Designing a nanobody against an anti-sigma regulatory factor

The target is an anti-sigma regulatory factor (Ser/Thr protein kinase) from Georgenia, and the binder is a nanobody. The site poses a mixed chemical problem. Its strands offer a greasy surface of valine, isoleucine and alanine, while arginines, acids and a histidine sit among and around them. A binder must cover the greasy part without stranding charge there, and must answer the charged groups with suitable partners. All the structures and binding effects described here come from computation; none has been measured.

Target sequence: MSQNGARDRTVAASAPVRPHLRAARAVGRWQVRSPADLPLLRRAVLAAELRTGAGAREASLDHSRLALVATELATNALKYASGPCVAGISRAAGGWLLEVIDSSPESPPVRCPPEPGRPGGNGLLIIEQLSSRWGWYRATDGVHKHVWAELAD
Starting nanobody sequence: QVKLQQSGGGLVQPGGSLRLSCAASESILDYLSIGWYRQAPGNQRELVATIILDVRTKYADSVKGRFTISRDNAKNTVYLQMNNLEPGDTAVYYCNLSIIDDYFDLEDYWGQGTQVTVSS

Here is the predicted structure of the unmutated complex.
Amino acid sequence: MSQNGARDRTVAASAPVRPHLRAARAVGRWQVRSPADLPLLRRAVLAAELRTGAGAREASLDHSRLALVATELATNALKYASGPCVAGISRAAGGWLLEVIDSSPESPPVRCPPEPGRPGGNGLLIIEQLSSRWGWYRATDGVHKHVWAELAD
Amino acid sequence: QVKLQQSGGGLVQPGGSLRLSCAASESILDYLSIGWYRQAPGNQRELVATIILDVRTKYADSVKGRFTISRDNAKNTVYLQMNNLEPGDTAVYYCNLSIIDDYFDLEDYWGQGTQVTVSS
Repeated sequence: MSQNGARDRTVAASAPVRPHLRAARAVGRWQVRSPADLPLLRRAVLAAELRTGAGAREASLDHSRLALVATELATNALKYASGPCVAGISRAAGGWLLEVIDSSPESPPVRCPPEPGRPGGNGLLIIEQLSSRWGWYRATDGVHKHVWAELAD
Repeated sequence: QVKLQQSGGGLVQPGGSLRLSCAASESILDYLSIGWYRQAPGNQRELVATIILDVRTKYADSVKGRFTISRDNAKNTVYLQMNNLEPGDTAVYYCNLSIIDDYFDLEDYWGQGTQVTVSS
């Protein structure tokens, strides 16, 4: 069975699962009210990554897995969930935890391969490629959902 | 600790109107969502209307065009204007406020509930 070719369909997410990394405090959190906020989110995540990192190496938007994955998680919420969401990053032992909280607990994250000539739709594939694990779970309040990714150092 | 104090319910005839209020003990400017839910006897609690990050309003299909959610940030209060009420709107109405804490966890606050009864 081909991994992605002839099976281009919306796939219901697997059962909800929580992240393994347990973060202490969020390094940053940002409201994403519309697609116009995505470039701002990307820069803010990069800035927070640089403030937290130990080395003096310069990172750029092209070299930050954290900023790219955060952007793709937020894009998924904007396109396939409630729209507005809040993104956060946390530093944990051995890596980063990225989370997006949206107000559509009934709508699991959508895997949608890109079509030729259509922009977007490949964000979860990028998340799968760049993160060590990812998943989602419903908040206990019955109102919200978390979609998350763990990025190992 | 945010406290939510509700008011404005009561008994009304079909076709009538009510306005529910929910006053928060602290500023509601930095919230993820604030809105109204309702629960009729024997049913699960259901969404009525919610405001998400001050940019998106979501209504249950059964109340669209009849109910309007709004807020007054200076008074830390959210309102539900209910027009053209029907017997099916009879329920206890709860306001909800959800914020995100420093650990990126949700903190949800619920009002005490306000009875709305629509009967002839």

Numbering runs sequentially along each chain, so the binder's numbers follow no standard antibody scheme. In the starting model, F104 in CDR3 lies over target R29, V86, A87, G88, E99 and I101, with I100 and L106 nearby. D102 pairs with target R25, and Y103 covers A24 and R25. From CDR2, L53 reaches target Q31, P84, C85 and V86, while R56 and K58 hydrogen-bond to the backbone of S82 and S103. This design is the first reference.

The first mutant carries Y31I in CDR1, I52L in CDR2 and L106G in CDR3. In the reference, Y31 only grazes target Q31, I52 touches P84 and S103, and L106 covers I101 and H144. The mutant is predicted to bind far worse, and the reference stands. The model gives no reliable placement for the new residues. Glycine removes the greasy side chain at 106, which may contribute, but the substitutions cannot be separated.

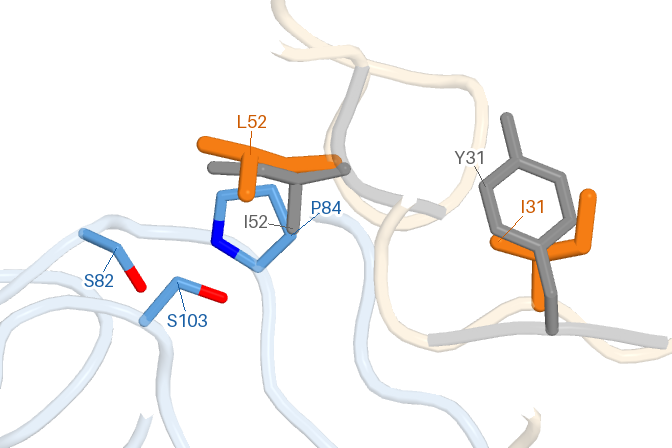
Close-up of binder Y31I and I52L, with the variant laid onto the earlier design's pose: old side chains gray, new ones orange, and target S82, P84 and S103 blue. Here and below, any dashes link polar atoms that lie close in one sampled model; a bond that most other predictions lack is treated as absent in the text.

The next mutant combines L29S in CDR1, R56K in CDR2 and L106I in CDR3. L29 has no lasting contact with the target, R56 hydrogen-bonds to the backbone of S82 and rests on P84, and L106 covers I101 and H144. The combination is predicted to boost binding, so S29, K56 and I106 enter the reference. K56 keeps the bond to S82, and I106 keeps both of its neighbors. The changes preserve the character of the contacts, but which one helps is unresolved.

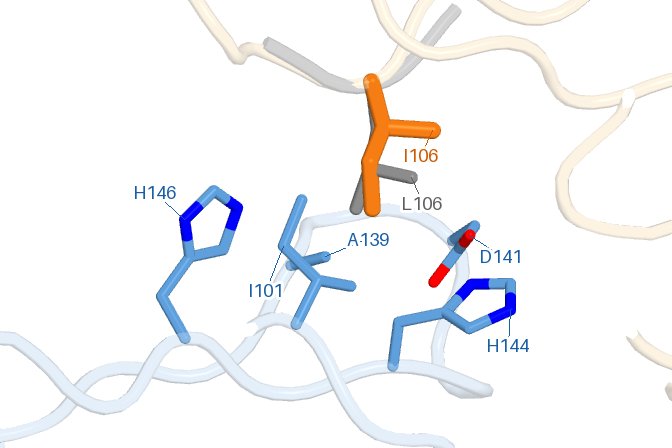
Close-up of binder L106I with target I101, A139, D141, H144 and H146.

F104R now tests the center of CDR3, where F104 covers target R29, V86, A87, G88, E99 and I101. The substitution is predicted to destabilize the complex severely, and the reference is kept. R104 gains a salt bridge with target E99 and a hydrogen bond to S90, but the greasy contacts go, as does the salt bridge between D102 and target R25. Probably the new polar contacts do not repay the loss of the aromatic ring.

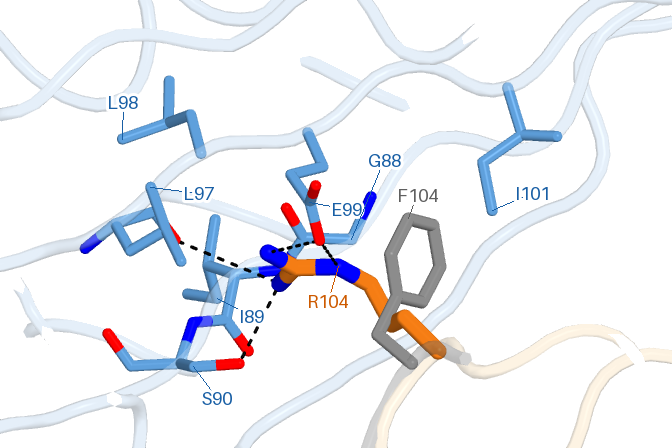
Close-up of binder F104R with target G88, I89, S90, L97, L98, E99 and I101.

Another mutant joins S29R in CDR1 to D105H and I106V in CDR3. S29 and D105 have no lasting target contact; I106 covers I101 and H144. Affinity is expected to fall, and the reference does not change. Binder R29 still finds no steady partner, H105 only grazes target H146, and V106 touches I101 and A139 but no longer H144. Elsewhere, binder D30 gains a salt bridge with target R29. Valine's smaller side chain may cover less here, though the three changes are not isolated.

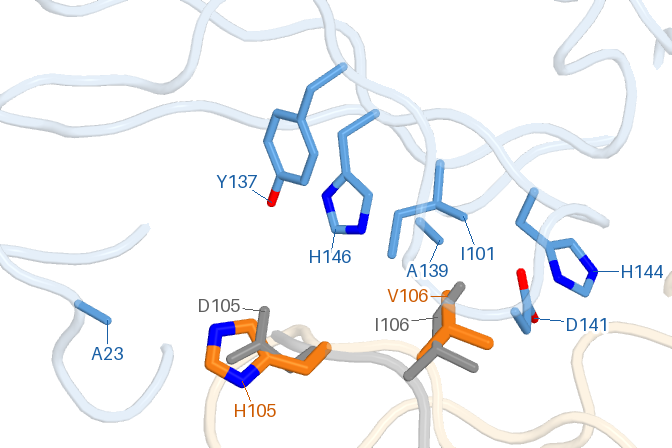
Close-up of binder D105H and I106V with target A23, I101, Y137, A139, D141, H144 and H146.

L53Y is a single substitution in CDR2, where L53 touches target Q31, P84, C85 and V86. It is predicted to be neutral, so L53 stays. Y53 holds P84, C85 and V86 but leaves Q31. Around it, V55 loses R33 and P84, and K56 trades P84 for a hydrogen bond to S103, while T50 and I52 reach V143. Tyrosine's ring can still cover greasy neighbors, which may be why the gains and losses roughly cancel.

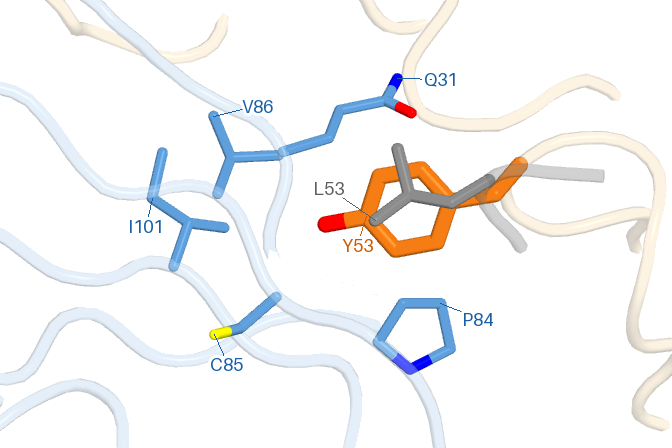
Close-up of binder L53Y with target Q31, P84, C85, V86 and I101.

Next come I52H in CDR2 and I100W and D102W in CDR3. I52 touches S103. I100 lies against V86 and I101, and its backbone hydrogen-bonds to target R29. D102 forms a salt bridge with R25 and a backbone-to-backbone hydrogen bond with A26. This mutant is predicted to be strongly deleterious and is set aside. None of the new side chains is placed reliably. Two bulky indoles may crowd the loop, but the model cannot confirm it or assign the blame.

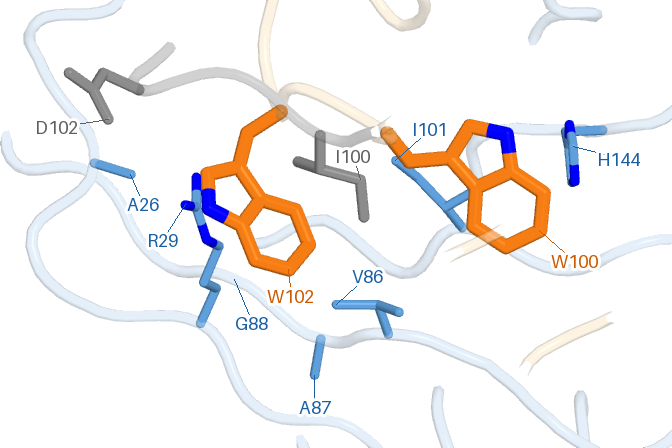
Close-up of binder I100W and D102W, with the variant laid onto the earlier design's pose, beside target A26, R29, V86, A87, G88, I101 and H144.

The following mutant has I52L in CDR2 with S98N and I100M in CDR3. I52 touches S103, S98 only brushes D141 and H144, and I100 has the contacts just described. The mutant is predicted to diminish binding greatly, leaving the reference in place. Yet L52 still meets S103, N98 rests on H144, and M100 keeps its contacts and adds R29. L32 also reaches V86, and D108 moves away from the like-charged D141. These contacts do not explain the loss.

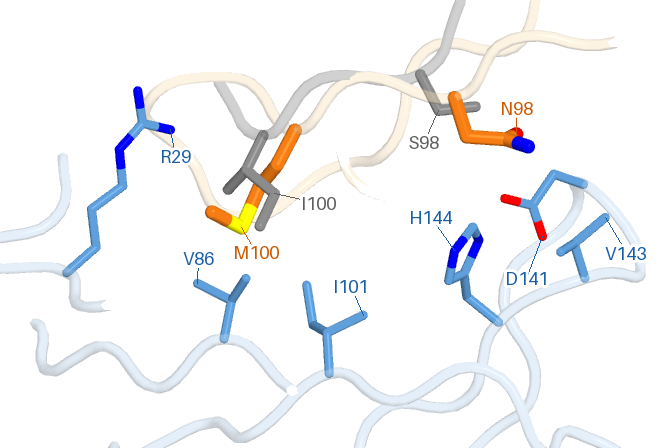
Close-up of binder S98N and I100M with target R29, V86, I101, D141, V143 and H144.

D102S isolates the CDR3 acid that pairs with target R25 and shares a backbone hydrogen bond with A26. It is predicted to leave binding about the same, so D102 remains. S102 gives up the salt bridge but hydrogen-bonds to R25 and retains the backbone link. A small polar group can apparently stand in for the charge here.

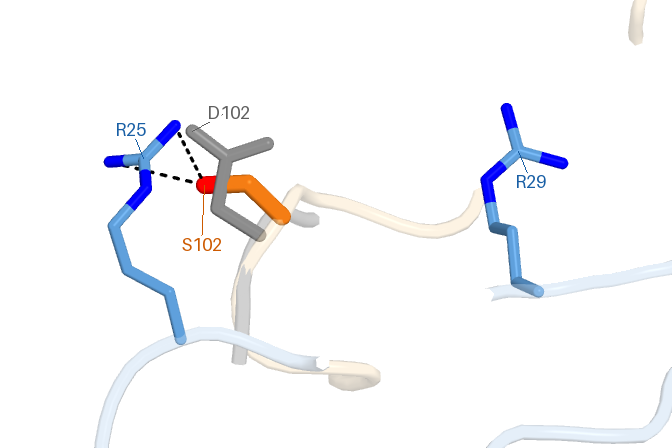
Close-up of binder D102S with target R25 and R29.

S33A in CDR1, I52L in CDR2 and F104W in CDR3 are then tried together. S33 only brushes H144, I52 touches S103, and F104 holds the broad greasy contact already described. The combination is expected to reduce affinity by a wide margin, and the reference survives. The model does not place the new residues dependably. Tryptophan is larger than phenylalanine and may not fit the same space, but the other changes could matter too.

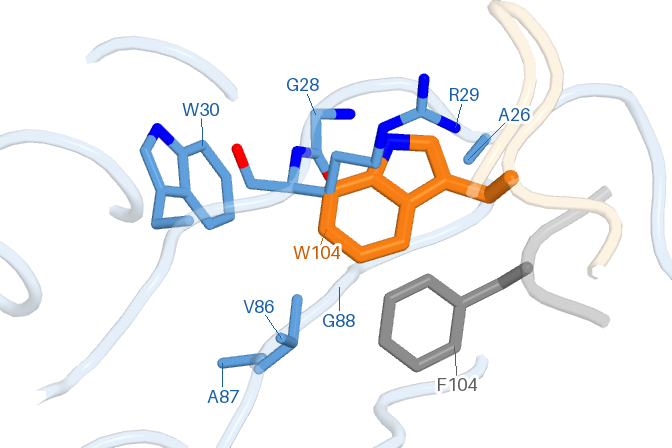
Close-up of binder F104W, with the variant laid onto the earlier design's pose, beside target A26, G28, R29, W30, V86, A87 and G88.

L32I in CDR1 joins S98T and Y103F in CDR3. L32 covers I101 and H144, S98 brushes D141 and H144, and Y103 rests on A24 and R25. Together they are predicted to bind worse and are not adopted. I32 adds V86 to its contacts, T98 settles on H144, and F103 keeps both of its partners. The contacts give no clear reason for the drop.

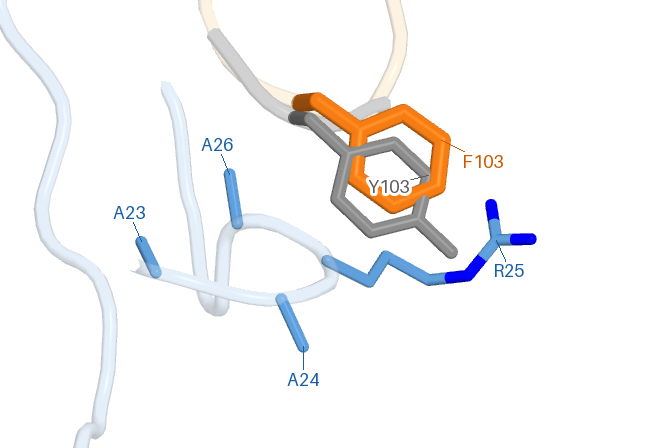
Close-up of binder Y103F with target A23, A24, R25 and A26.

The next mutant brings Y31E in CDR1 together with D102E and D108H in CDR3. Y31 grazes Q31, D102 pairs with R25, and D108 sits against D141, an acid beside an acid. The set is predicted to be beneficial, and E31, E102 and H108 join the reference. E31 still only grazes Q31, and E102 retains the salt bridge and backbone bond. H108 now hydrogen-bonds to D141. Relief of like-charge repulsion is a plausible contributor, though the changes arrive as a group.

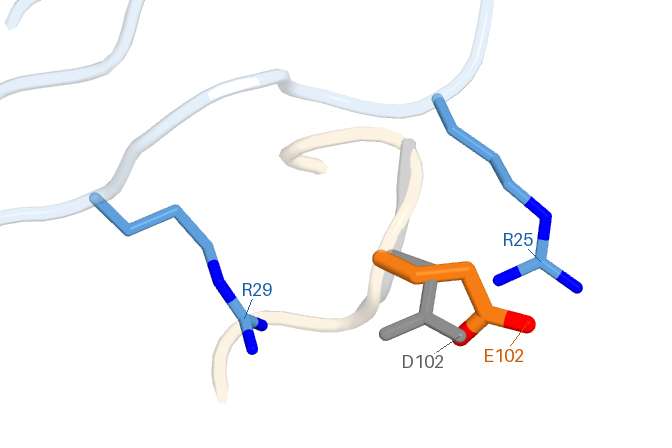
Close-up of binder D102E with target R25 and R29.

I100V trims one CDR3 side chain that rests on V86 and I101. This substitution alone is predicted to stabilize the complex, and V100 is carried forward. V100 holds the same greasy neighbors and the backbone hydrogen bond to target R29. In CDR1, the backbones of S29 and E31 now hydrogen-bond to target Q31, and L32 touches I101. The smaller side chain may let the neighboring loops settle more closely.

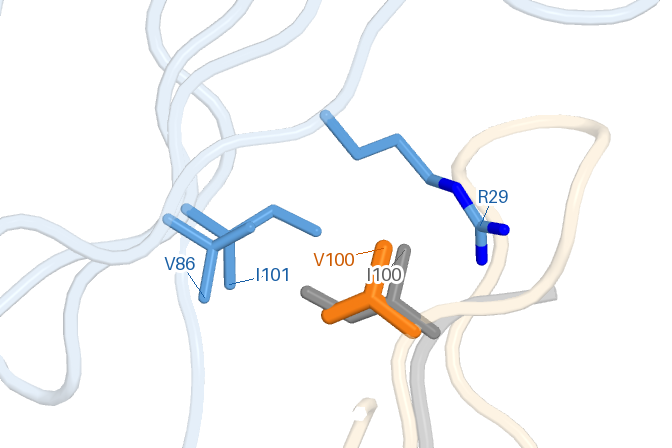
Close-up of binder I100V with target R29, V86 and I101.

L53Y returns in the company of K58Y, also in CDR2, and E102Q in CDR3. L53 covers Q31, P84, C85 and V86, with a backbone hydrogen bond to R33. K58 bonds to the backbone of S103, and E102 pairs with R25. The mutant is predicted to bind much worse, and the reference holds. Y53 keeps P84, C85 and V86 and bonds to the backbone of I101, but Y58 has no steady contact and Q102 only grazes A26 and R29. Lost polar contacts at 58 and 102 may matter, but neither is isolated.

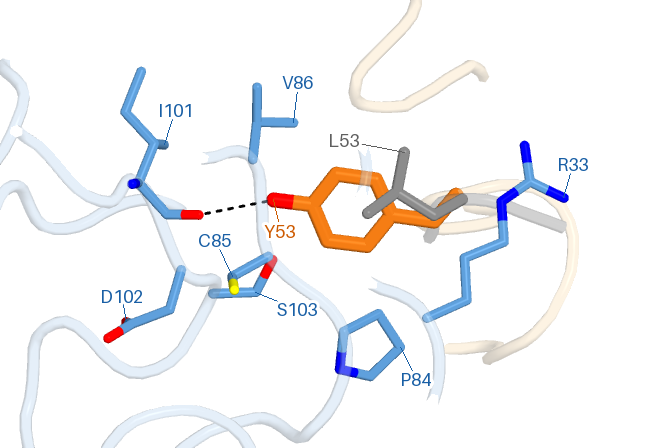
Close-up of binder L53Y with target R33, P84, C85, V86, I101, D102 and S103.

L53K puts a positive charge at the same CDR2 position, starting from the same leucine contacts. It is predicted to be deleterious, and L53 stays. K53 hydrogen-bonds to Q31 and still touches P84, but gives up C85, V86 and the backbone bond to R33. The backbone bond from E31 to Q31 also goes. A charged side chain is probably a poor replacement on this greasy patch.

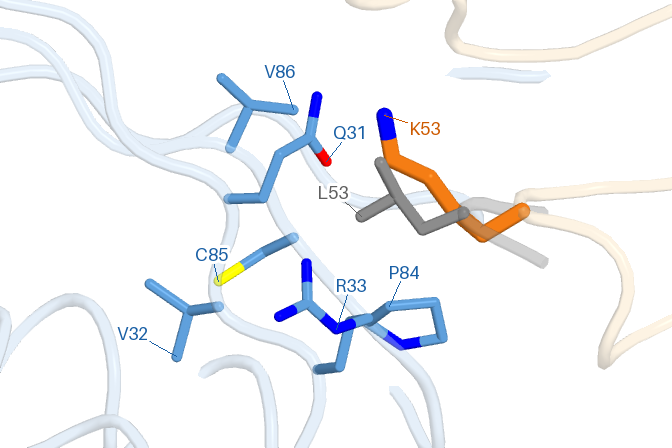
Close-up of binder L53K with target Q31, V32, R33, P84, C85 and V86.

D30N in CDR1, K56R in CDR2 and F104M in CDR3 form the next mutant. D30 has a salt bridge with target R29, K56 bonds to the backbone of S82 and rests on P84, and F104 now also touches V100. The set is predicted to make little difference, so none is adopted. N30 only grazes R29 and Q31, R56 repeats the contacts of K56, and M104 keeps R29, A87, G88, E99 and I101. Methionine is still greasy, which may help preserve binding.

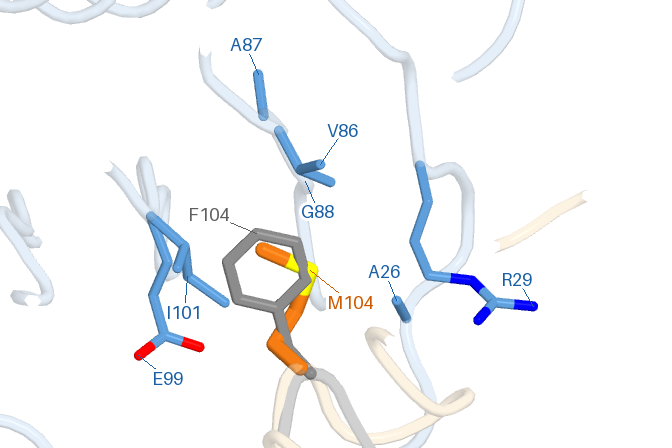
Close-up of binder F104M with target A26, R29, V86, A87, G88, E99 and I101.

F104L tests a smaller greasy side chain alone, against the same broad phenylalanine contact. It too is predicted to be neutral, and F104 remains. L104 touches A26, R29, G88 and E99, giving up V86, A87, V100 and I101, and L32 also loses I101. Leucine's greasy character may offset the narrower coverage.

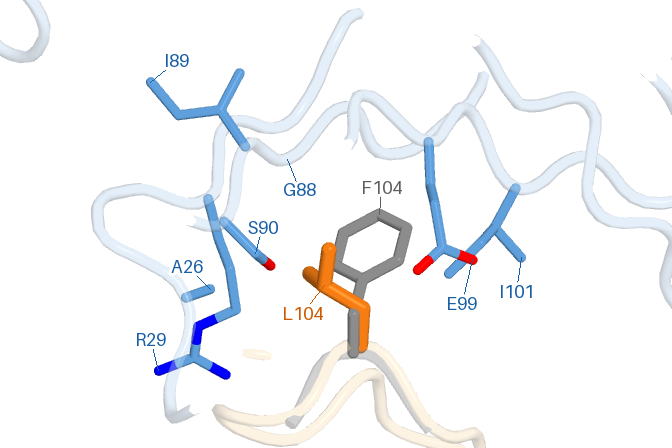
Close-up of binder F104L with target A26, R29, G88, I89, S90, E99 and I101.

F104K puts a long, positively charged side chain in that place. The mutant is expected to show reduced affinity, and F104 is retained. K104 hydrogen-bonds to S90 and to the backbone of G28 and I89, and touches G88, I89, E99 and I101. Meanwhile E102 loses its salt bridge with R25 and its backbone bond with A26. As with arginine, new polar contacts seem not to make up for the phenylalanine.

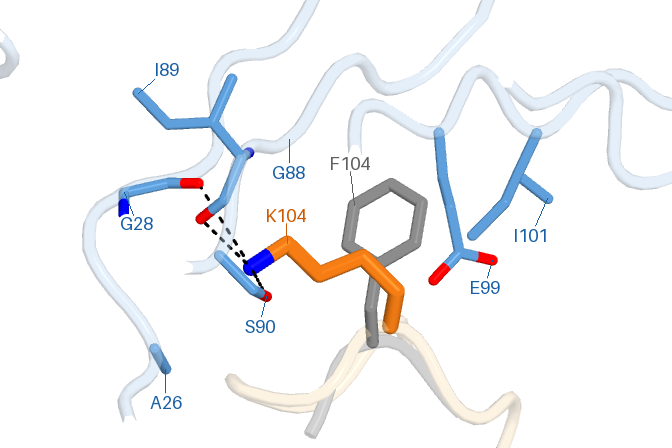
Close-up of binder F104K with target A26, G28, G88, I89, S90, E99 and I101.

The best design is therefore the reference that gained I100V. Relative to the start it carries L29S, Y31E, R56K, I100V, D102E, L106I and D108H, and it is predicted to bind far better.

Final nanobody sequence: QVKLQQSGGGLVQPGGSLRLSCAASESISDELSIGWYRQAPGNQRELVATIILDVKTKYADSVKGRFTISRDNAKNTVYLQMNNLEPGDTAVYYCNLSIVDEYFDIEHYWGQGTQVTVSS

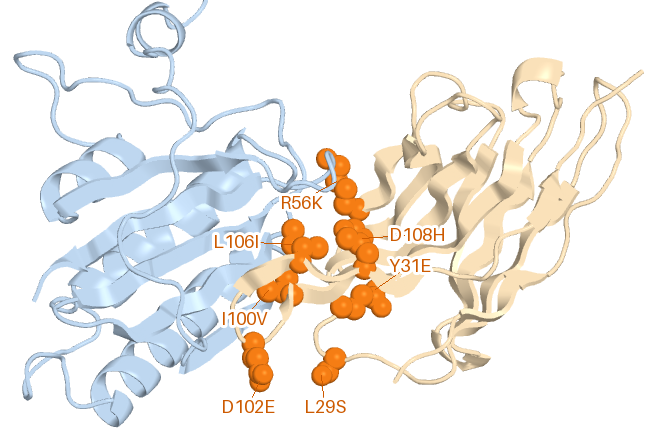
The whole final complex, with the target pale blue, the binder pale orange, and the side chains that differ from the start shown as orange spheres.

What does this target want from a binder? The predictions favor an uncharged, greasy side chain at 104, over the target's V86, G88 and I101 region. Phenylalanine and leucine do about equally well, and methionine holds up within a group. Arginine and lysine cost binding even though they find polar partners; tryptophan appears only in a losing group.

At 100, valine is favored over isoleucine, while methionine and tryptophan appear only in losing groups. At 53, leucine or tyrosine is tolerated alone, but lysine is not. At 106, isoleucine belongs to a winning group, and valine and glycine to losing ones, so keeping isoleucine is sensible but unproven.

Around the greasy center, polar partners are worth matching. Position 102 suits a side chain that can engage target R25: aspartate and serine are equivalent, and glutamate sits in the best design. Lysine at 56 and 58 reaches the backbone of S82 and S103, and arginine at 56 makes the same contacts. Histidine at 108 is a reasonable answer to target D141, where an aspartate sets like charges together. The main things to avoid are charge at 53 or 104 and, more tentatively, extra bulk at 100.